# Reviewing a minibinder against HypC/HupF

A lone tryptophan, flanked by tyrosines and phenylalanines on a helix near the end of the chain, marked the site examined here. The target was the bacterial hydrogenase assembly chaperone HypC/HupF, and its partner was a helical minibinder of 77 residues. All structures and outcomes were computed, and none was measured.

Target sequence: MCLAIPAKIIKINKNVAEIESLGVKKEVDISLTPEAKVGNFVIVHAGFAIQIINEEDATFIQNYWKKYFYEGKN

Starting binder: SMYIRRLAERIVRRMARVSPRQAREAKRLLREVVKRGEEDPEAAEEFLEELLDHAERKHSRAATTAVIGAIEAILAQ

Predicted starting complex, target first:
């Protein structure tokens, strides 16, 4: 299952963004969300940012994931 | 039980005013939340009340996505 954990854009170089979510960094393609900027939060699917969401909505999702990661998902 | 089902139905109805597609997806996912909630009704009630509050306070596609994202997080367990 593809998990839709939102991530914050911390750096952009053309169509590639470095994103961070729950302490993990990775790169994603932002060509589907060309208006994205550093500081925005995005939903990622299959290596692409597919939707920009505001910080309040992103943290709403992240809080449920933190609860499960913190309580020993593994 | 009946209250949990009513909460789920209100969430779907509110989301449908913003995105009928996302509301249909939420409806499918919430059936499992309600089913699991029979084993821990207080936890399910609290979760669904938080979802409803978020959906009712905000009228945007992003807020609707956030509701679905939260449901997916809970179901991933």
């Amino acid at each position: 299952m593809c998990l839709a954990i939102p991530a914050k854009i911390i750096k952009i170089n053309k169509n590639v963004a470095e994103i961070e979510s729950l302490g993990v960094k990775k790169e994603v393609d932002i060509s589907l969300t060309p208006e994205a900027k550093v500081g925005n939060f995005v939903i990622v699917h299959a290596g692409f940012a597919i939707q920009i969401i505001n910080e309040e909505d992103a943290t709403f999702i992240q809080n449920y994931w933190k609860k499960y990661f913190y309580e020993g998902k593994n | 039980s009946m209250y949990i089902r009513r909460l789920a139905e209100r969430i779907v109805r509110r989301m449908a005013r913003v995105s009928p597609r996302q509301a249909r997806e939420a409806k499918r996912l919430l059936r499992e939340v309600v089913k699991r909630g029979e084993e821990d009704p207080e936890a399910a009630e609290e979760f669904l009340e938080e979802l409803l509050d978020h959906a009712e306070r905000k009228h945007s596609r992003a807020a609707t996505t956030a509701v679905i994202g939260a449901i997916e997080a809970i179901l991933a367990q």

Each variant was built on the best design so far, and every edited position belonged to the binder.

## The binder's third and fourth helices

The first variant combined A70L and I74F in helix 4. The starting design had no reliable placement on the target, so its contacts were unknown. Carrying these edits, the binder was predicted to be weaker than the start. It also lacked a dependable pose, leaving the decline unexplained.

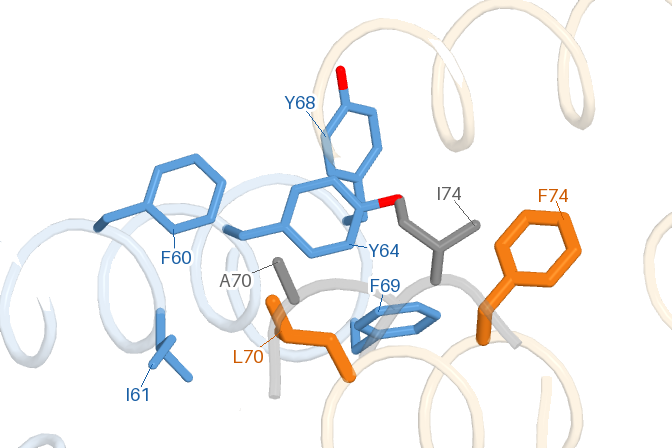
A70L and I74F near target F60, Y64 and Y68, with old side chains gray, new ones orange and target residues blue. Throughout, dashed lines are the polar contacts of just the one model drawn; some don't hold up in repeat predictions, and the text doesn't count them.

Next came E50L in helix 3 with V67E and I74V in helix 4, again without known prior contacts. Placed in the starting design, the set seemed unfavorable to predicted binding. No trustworthy complex emerged to show why.

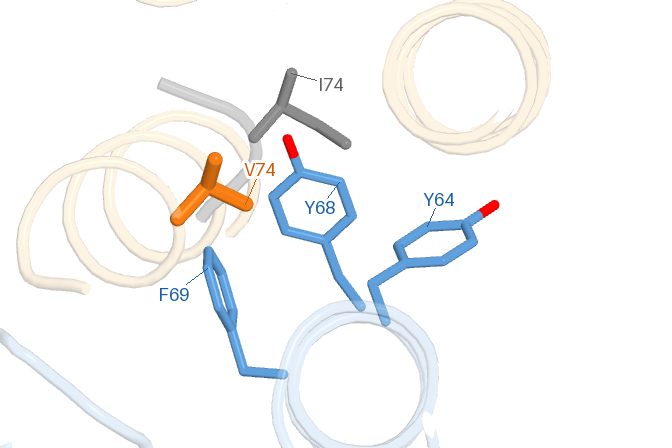
I74V beside target Y64, Y68 and F69.

E50A and A73S removed a charge from helix 3 and added a hydroxyl to helix 4. In the model, they rendered the binder less sticky than the start. Its placement remained uncertain, and neither edit could be singled out.

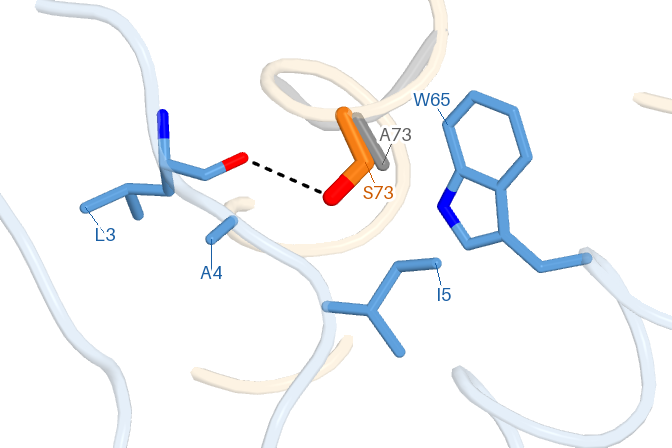
A73S near target L3, A4, I5 and W65, with the old binder laid onto the new pose.

## The edges of the site

K58H, in the loop before helix 4, was paired with I74F; neither old residue had an assignable partner. This variant was predicted to bind more tightly than the start, and both edits were carried forward. In a now credible pose, H58 hydrogen-bonded to target E56 and F74 rested against target Y68. The two may have secured opposite ends of the target helix, although I74F had not sufficed alongside A70L.

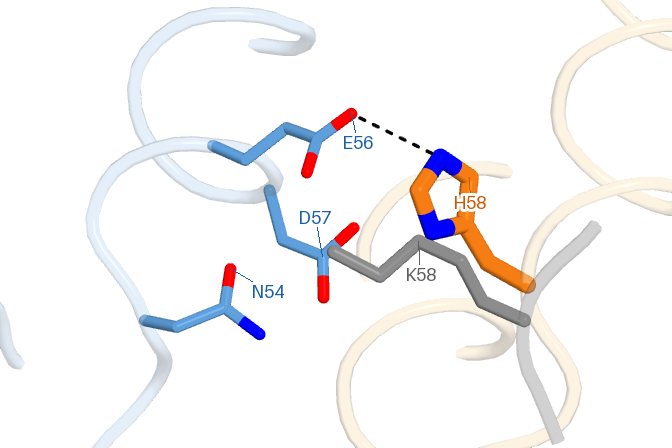
K58H beside target N54, E56 and D57.

M2N and R14K altered helix 1 residues without lasting target contacts, while E25R replaced a helix 2 glutamate that lay against target M1 and hydrogen-bonded to its backbone. With all three, the binder was expected to be weaker than the best design so far. The pose became uncertain, perhaps because arginine was poorly suited to the target's positively charged amino terminus.

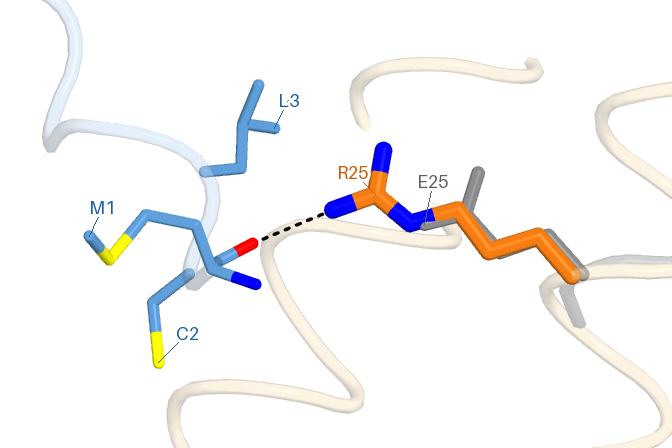
E25R near target M1, C2 and L3.

## Helix 4 along target D57 and I61

F47V, A66R and G69Y came together. Binder F47 had leaned on target Y64, A66 had nestled against target D57 and I61, and G69 had grazed target L3, I61 and W65. These edits appeared strongly unfavorable to computed binding. No reliable pose remained, plausibly because two bulky side chains held helix 4 away from the target, though the lost phenylalanine may also have mattered.

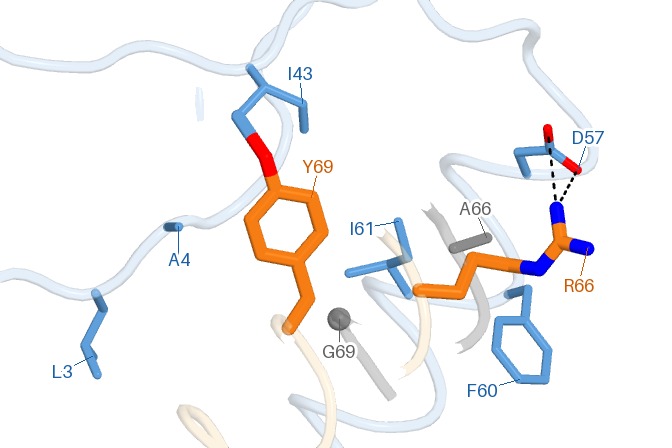
A66R and G69Y among target L3, I43, D57, F60 and I61.

Another variant combined E25Q, A62S and G69V. Binder E25 had engaged target M1, A62 had touched target I53, and G69 had made only glancing contacts. The edits rendered the modelled binder far stickier, and all three were carried forward.

S62 kept the contact with target I53 and added hydrogen bonds to target D57 and the N54 backbone. V69 met target A4 and I61, while Q25 had no steady partner. Binder T65, I68 and E72 lost their respective contacts with target I43, L3 and C2. The serine's compact polar network was a likely source of the gain, but no variant isolated it.

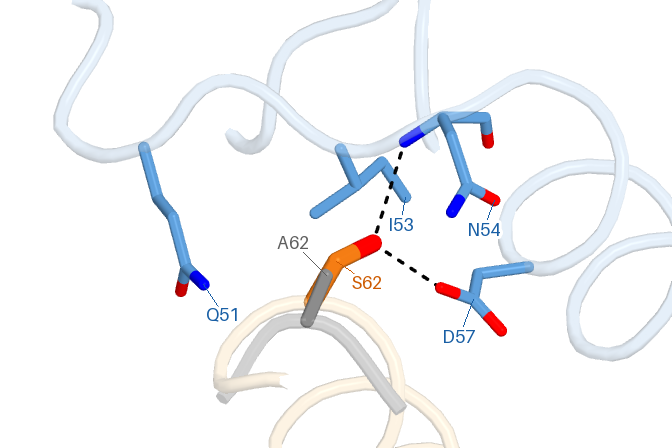
A62S beside target Q51, I53, N54 and D57.

## The target's tyrosines and the polar rim

F47E and Q77V replaced the ring lying on target Y64 and the terminal glutamine lying on target Y68 and F69. This variant was predicted to bind far less tightly than the best design so far. E47 still touched target Y64 and hydrogen-bonded to both tyrosines, and V77 kept the glutamine's partners. Binder E50 gained contact with target Y64, while A73 lost target Y68. The new hydrogen bonds probably could not repay the cost of putting a charge where a hydrophobic ring had been.

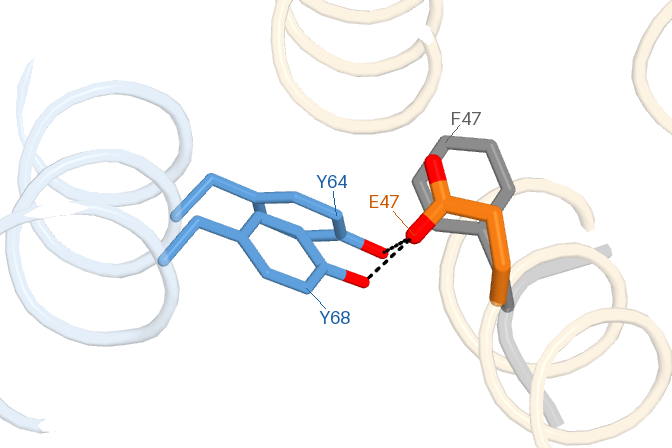
F47E beside target Y64 and Y68.

R14K and R61E changed two arginines, the first without a stable partner and the second just brushing target Q51. Carrying both, the binder was predicted to be about as strong as the best design so far, and neither was kept. E61 hydrogen-bonded to target Q51 through its own backbone, suggesting that the side chain mattered little.

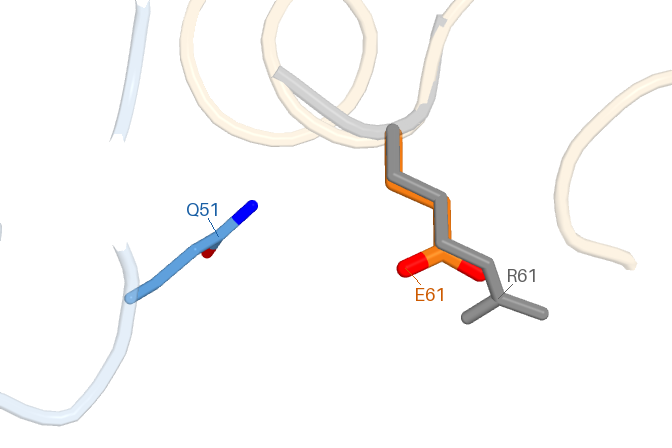
R61E beside target Q51.

F47V returned with E72K, at positions that had rested on target Y64 and skimmed target L3, respectively. In the best design so far, the pair seemed unfavorable to modelled binding. V47 still reached target Y64, and K72 lay against target M1. Valine likely covered the tyrosine less well than phenylalanine had, although the charge reversal could have contributed.

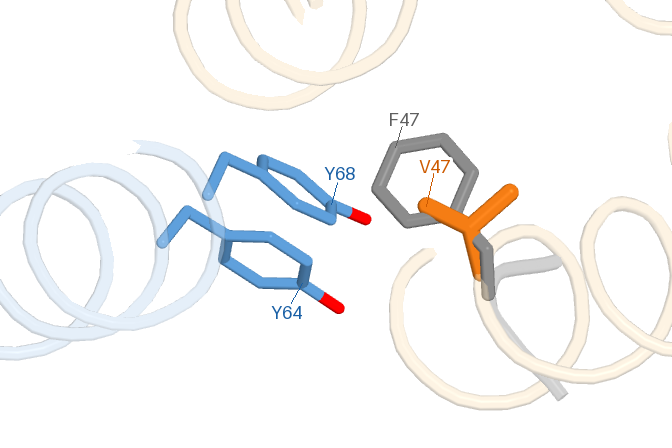
F47V near target Y64 and Y68.

## Around target F60 and W65

H54Y changed a helix 3 histidine that hydrogen-bonded to target D57 and lay on target F60. Alongside it, V69G removed the side chain touching target A4 and I61. In the calculation, these edits made the binder stickier, and both were carried forward.

Y54 kept both of the histidine's interactions, while the restored G69 only grazed target I61 and W65. Binder T65 gained packing against target I43 and I53, and A73 against target Y64. Tyrosine may have covered the target phenylalanine better, or glycine may have let helix 4 settle closer; the effects were not separated.

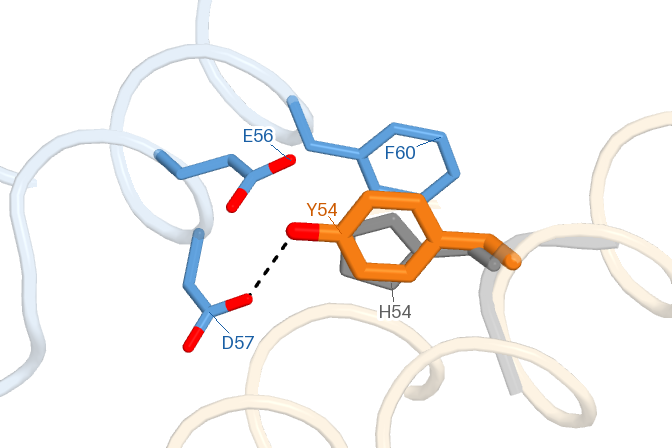
H54Y beside target E56, D57 and F60.

F47I and G69S revisited the ring on target Y64 and the glycine near target I61 and W65. This variant was computed to bind less tightly than the best design so far. I47 retained target Y64, and S69 touched target I61 and hydrogen-bonded to W65. However, binder T65 lost target I53 and A70 lost target F60, suggesting that a local bond came at the expense of the helix's wider fit.

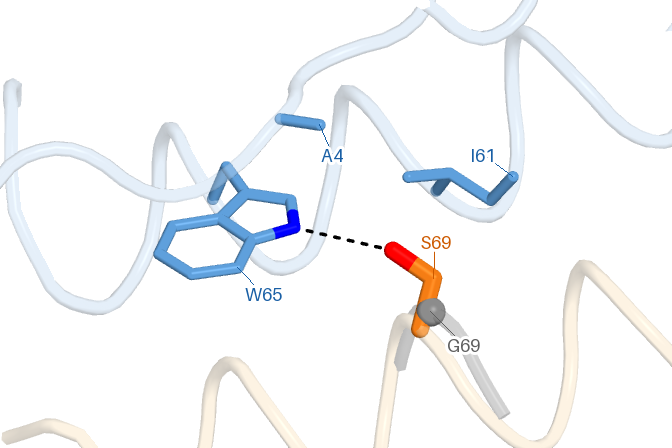
G69S near target A4, I61 and W65.

Y54L and A73L replaced the tyrosine bridging target D57 and F60 and the alanine tucked among target Y64, W65 and Y68. With both leucines, the binder was predicted to be far weaker than the best design so far. It had no dependable placement. Leucine could not supply the tyrosine's hydrogen bond, and may have been too large at position 73.

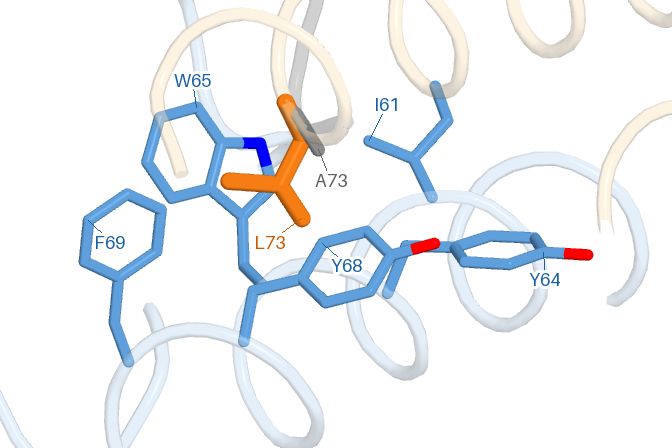
A73L among target I61, Y64, W65 and Y68, with the variant laid onto the earlier design's pose.

## Along the target helix and its neighboring strands

F47D, S60N and A66G followed. Binder F47 had covered target Y64, S60 had lightly touched target D57, and A66 had sat against target D57 and I61. Together, the edits appeared highly unfavorable to predicted binding. No convincing pose survived, so the reasons were tentative: aspartate offered little hydrophobic surface, and glycine removed a packing methyl group and may have loosened the helix.

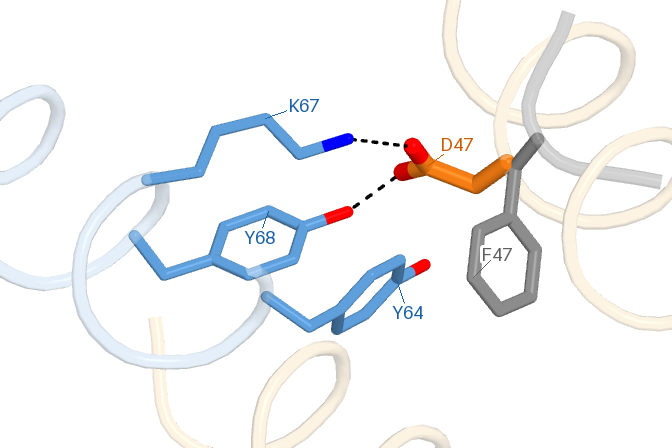
F47D near target Y64, K67 and Y68.

F47V was then combined with T65L and A73Y. Besides the ring on target Y64, this altered a threonine that touched target I43, Q51 and I53 and hydrogen-bonded to Q51, and the alanine among the target's aromatics. The set left the modelled binder less sticky than the best design so far.

V47 stayed on target Y64, and L65 touched target L3 and Q51 without the hydrogen bond. Y73 spread from the aromatic cluster to target C2 and L3, bonding to the L3 backbone. Meanwhile, binder A70, A76 and Q77 lost target F60, W65 and F69, respectively. The large ring probably made its contacts by displacing its neighbors.

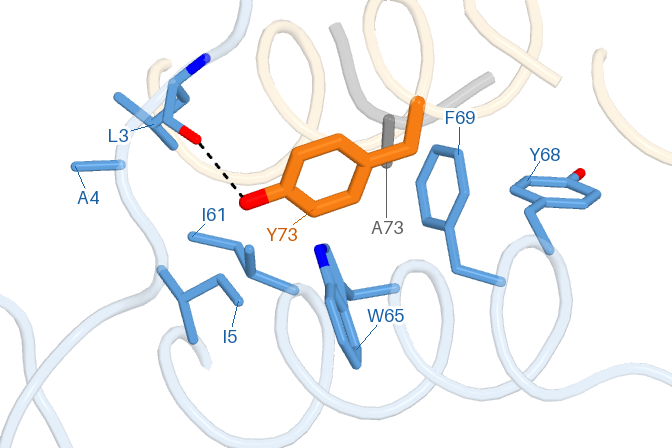
A73Y among target L3, I61, W65, Y68 and F69.

Y54M and A76L replaced the tyrosine engaging target D57 and F60 and an alanine resting on target W65 and F69. This variant was expected to bind far less tightly than the best design so far. Its pose was unresolved. Loss of the tyrosine's ring and hydroxyl, crowding at position 76, or both could have been responsible.

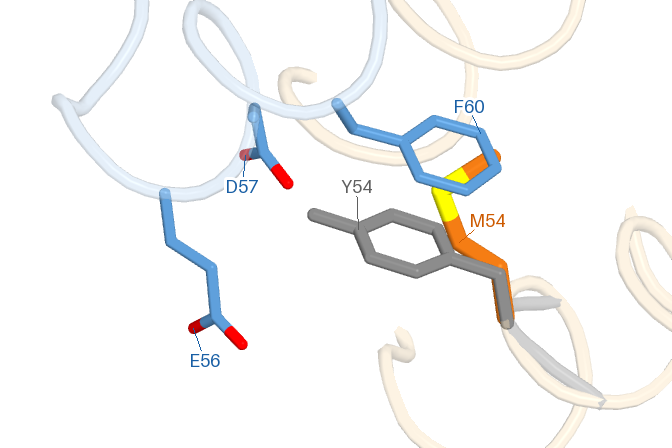
Y54M near target E56, D57 and F60, with the variant laid onto the earlier design's pose.

S62H and A76Y enlarged the serine bonded to target N54 and D57 and the alanine on target W65 and F69. Carrying these, the binder was predicted to be far weaker than the best design so far. H62 bonded to the backbone of target I52 and N54 and touched I53 and D57, but lost the hydrogen bond to D57. Y76 met target L3 in place of the aromatics, suggesting that it did not fit the alanine's space.

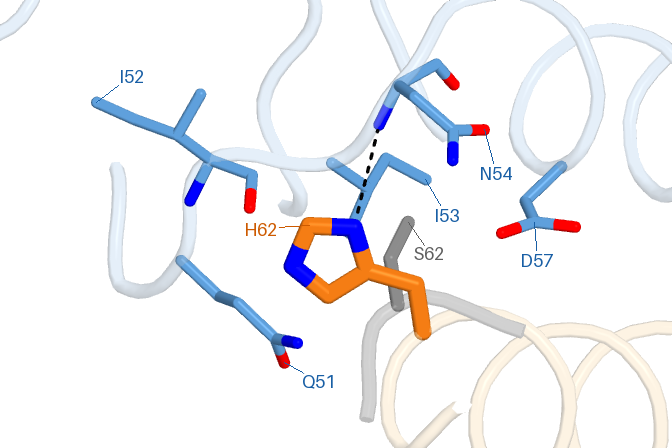
S62H beside target I52, I53, N54 and D57.

## The assembled interface

The best design overall came from the H54Y and V69G variant, and its predicted binding was far better than that of the start. It differed from the start by E25Q, H54Y, K58H, A62S and I74F.

Final binder: SMYIRRLAERIVRRMARVSPRQARQAKRLLREVVKRGEEDPEAAEEFLEELLDYAERHHSRSATTAVIGAIEAFLAQ

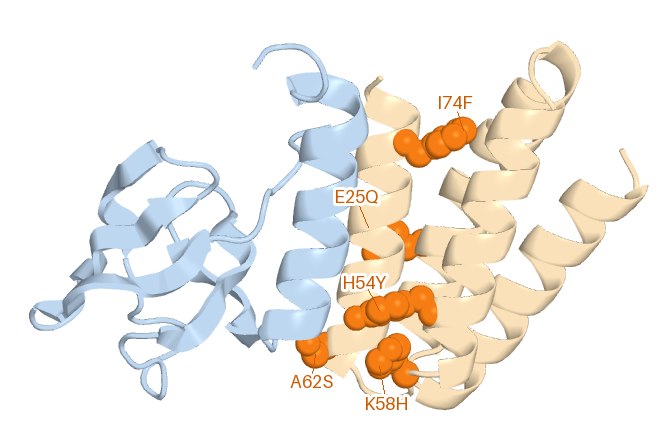
The whole final complex, with the target pale blue, the binder pale orange and side chains that differ from the start as orange spheres.

Because edits always came in groups, the preferences at single positions were inferences. The predictions favored a helix 4 face of small residues, A66, G69, A70, A73 and A76, lying close against the target helix from D57 to F69. Aromatics flanked that face: binder F47 on target Y64, F74 on target Y68, and Y54 on target F60. At the polar end, the favored side chains could both pack and hydrogen-bond, with binder Y54 and S62 bonding to target D57, S62 also to the target N54 backbone, and T65 to target Q51. Binder H58 rested on target E56.

The predictions disfavored every variant that replaced binder F47, swapped Y54 for a nonaromatic residue, or put a large side chain at 62, 66, 69, 73 or 76. Extra contacts did not rescue those variants, and the models favored keeping the small residues close to the target with the rings beside them.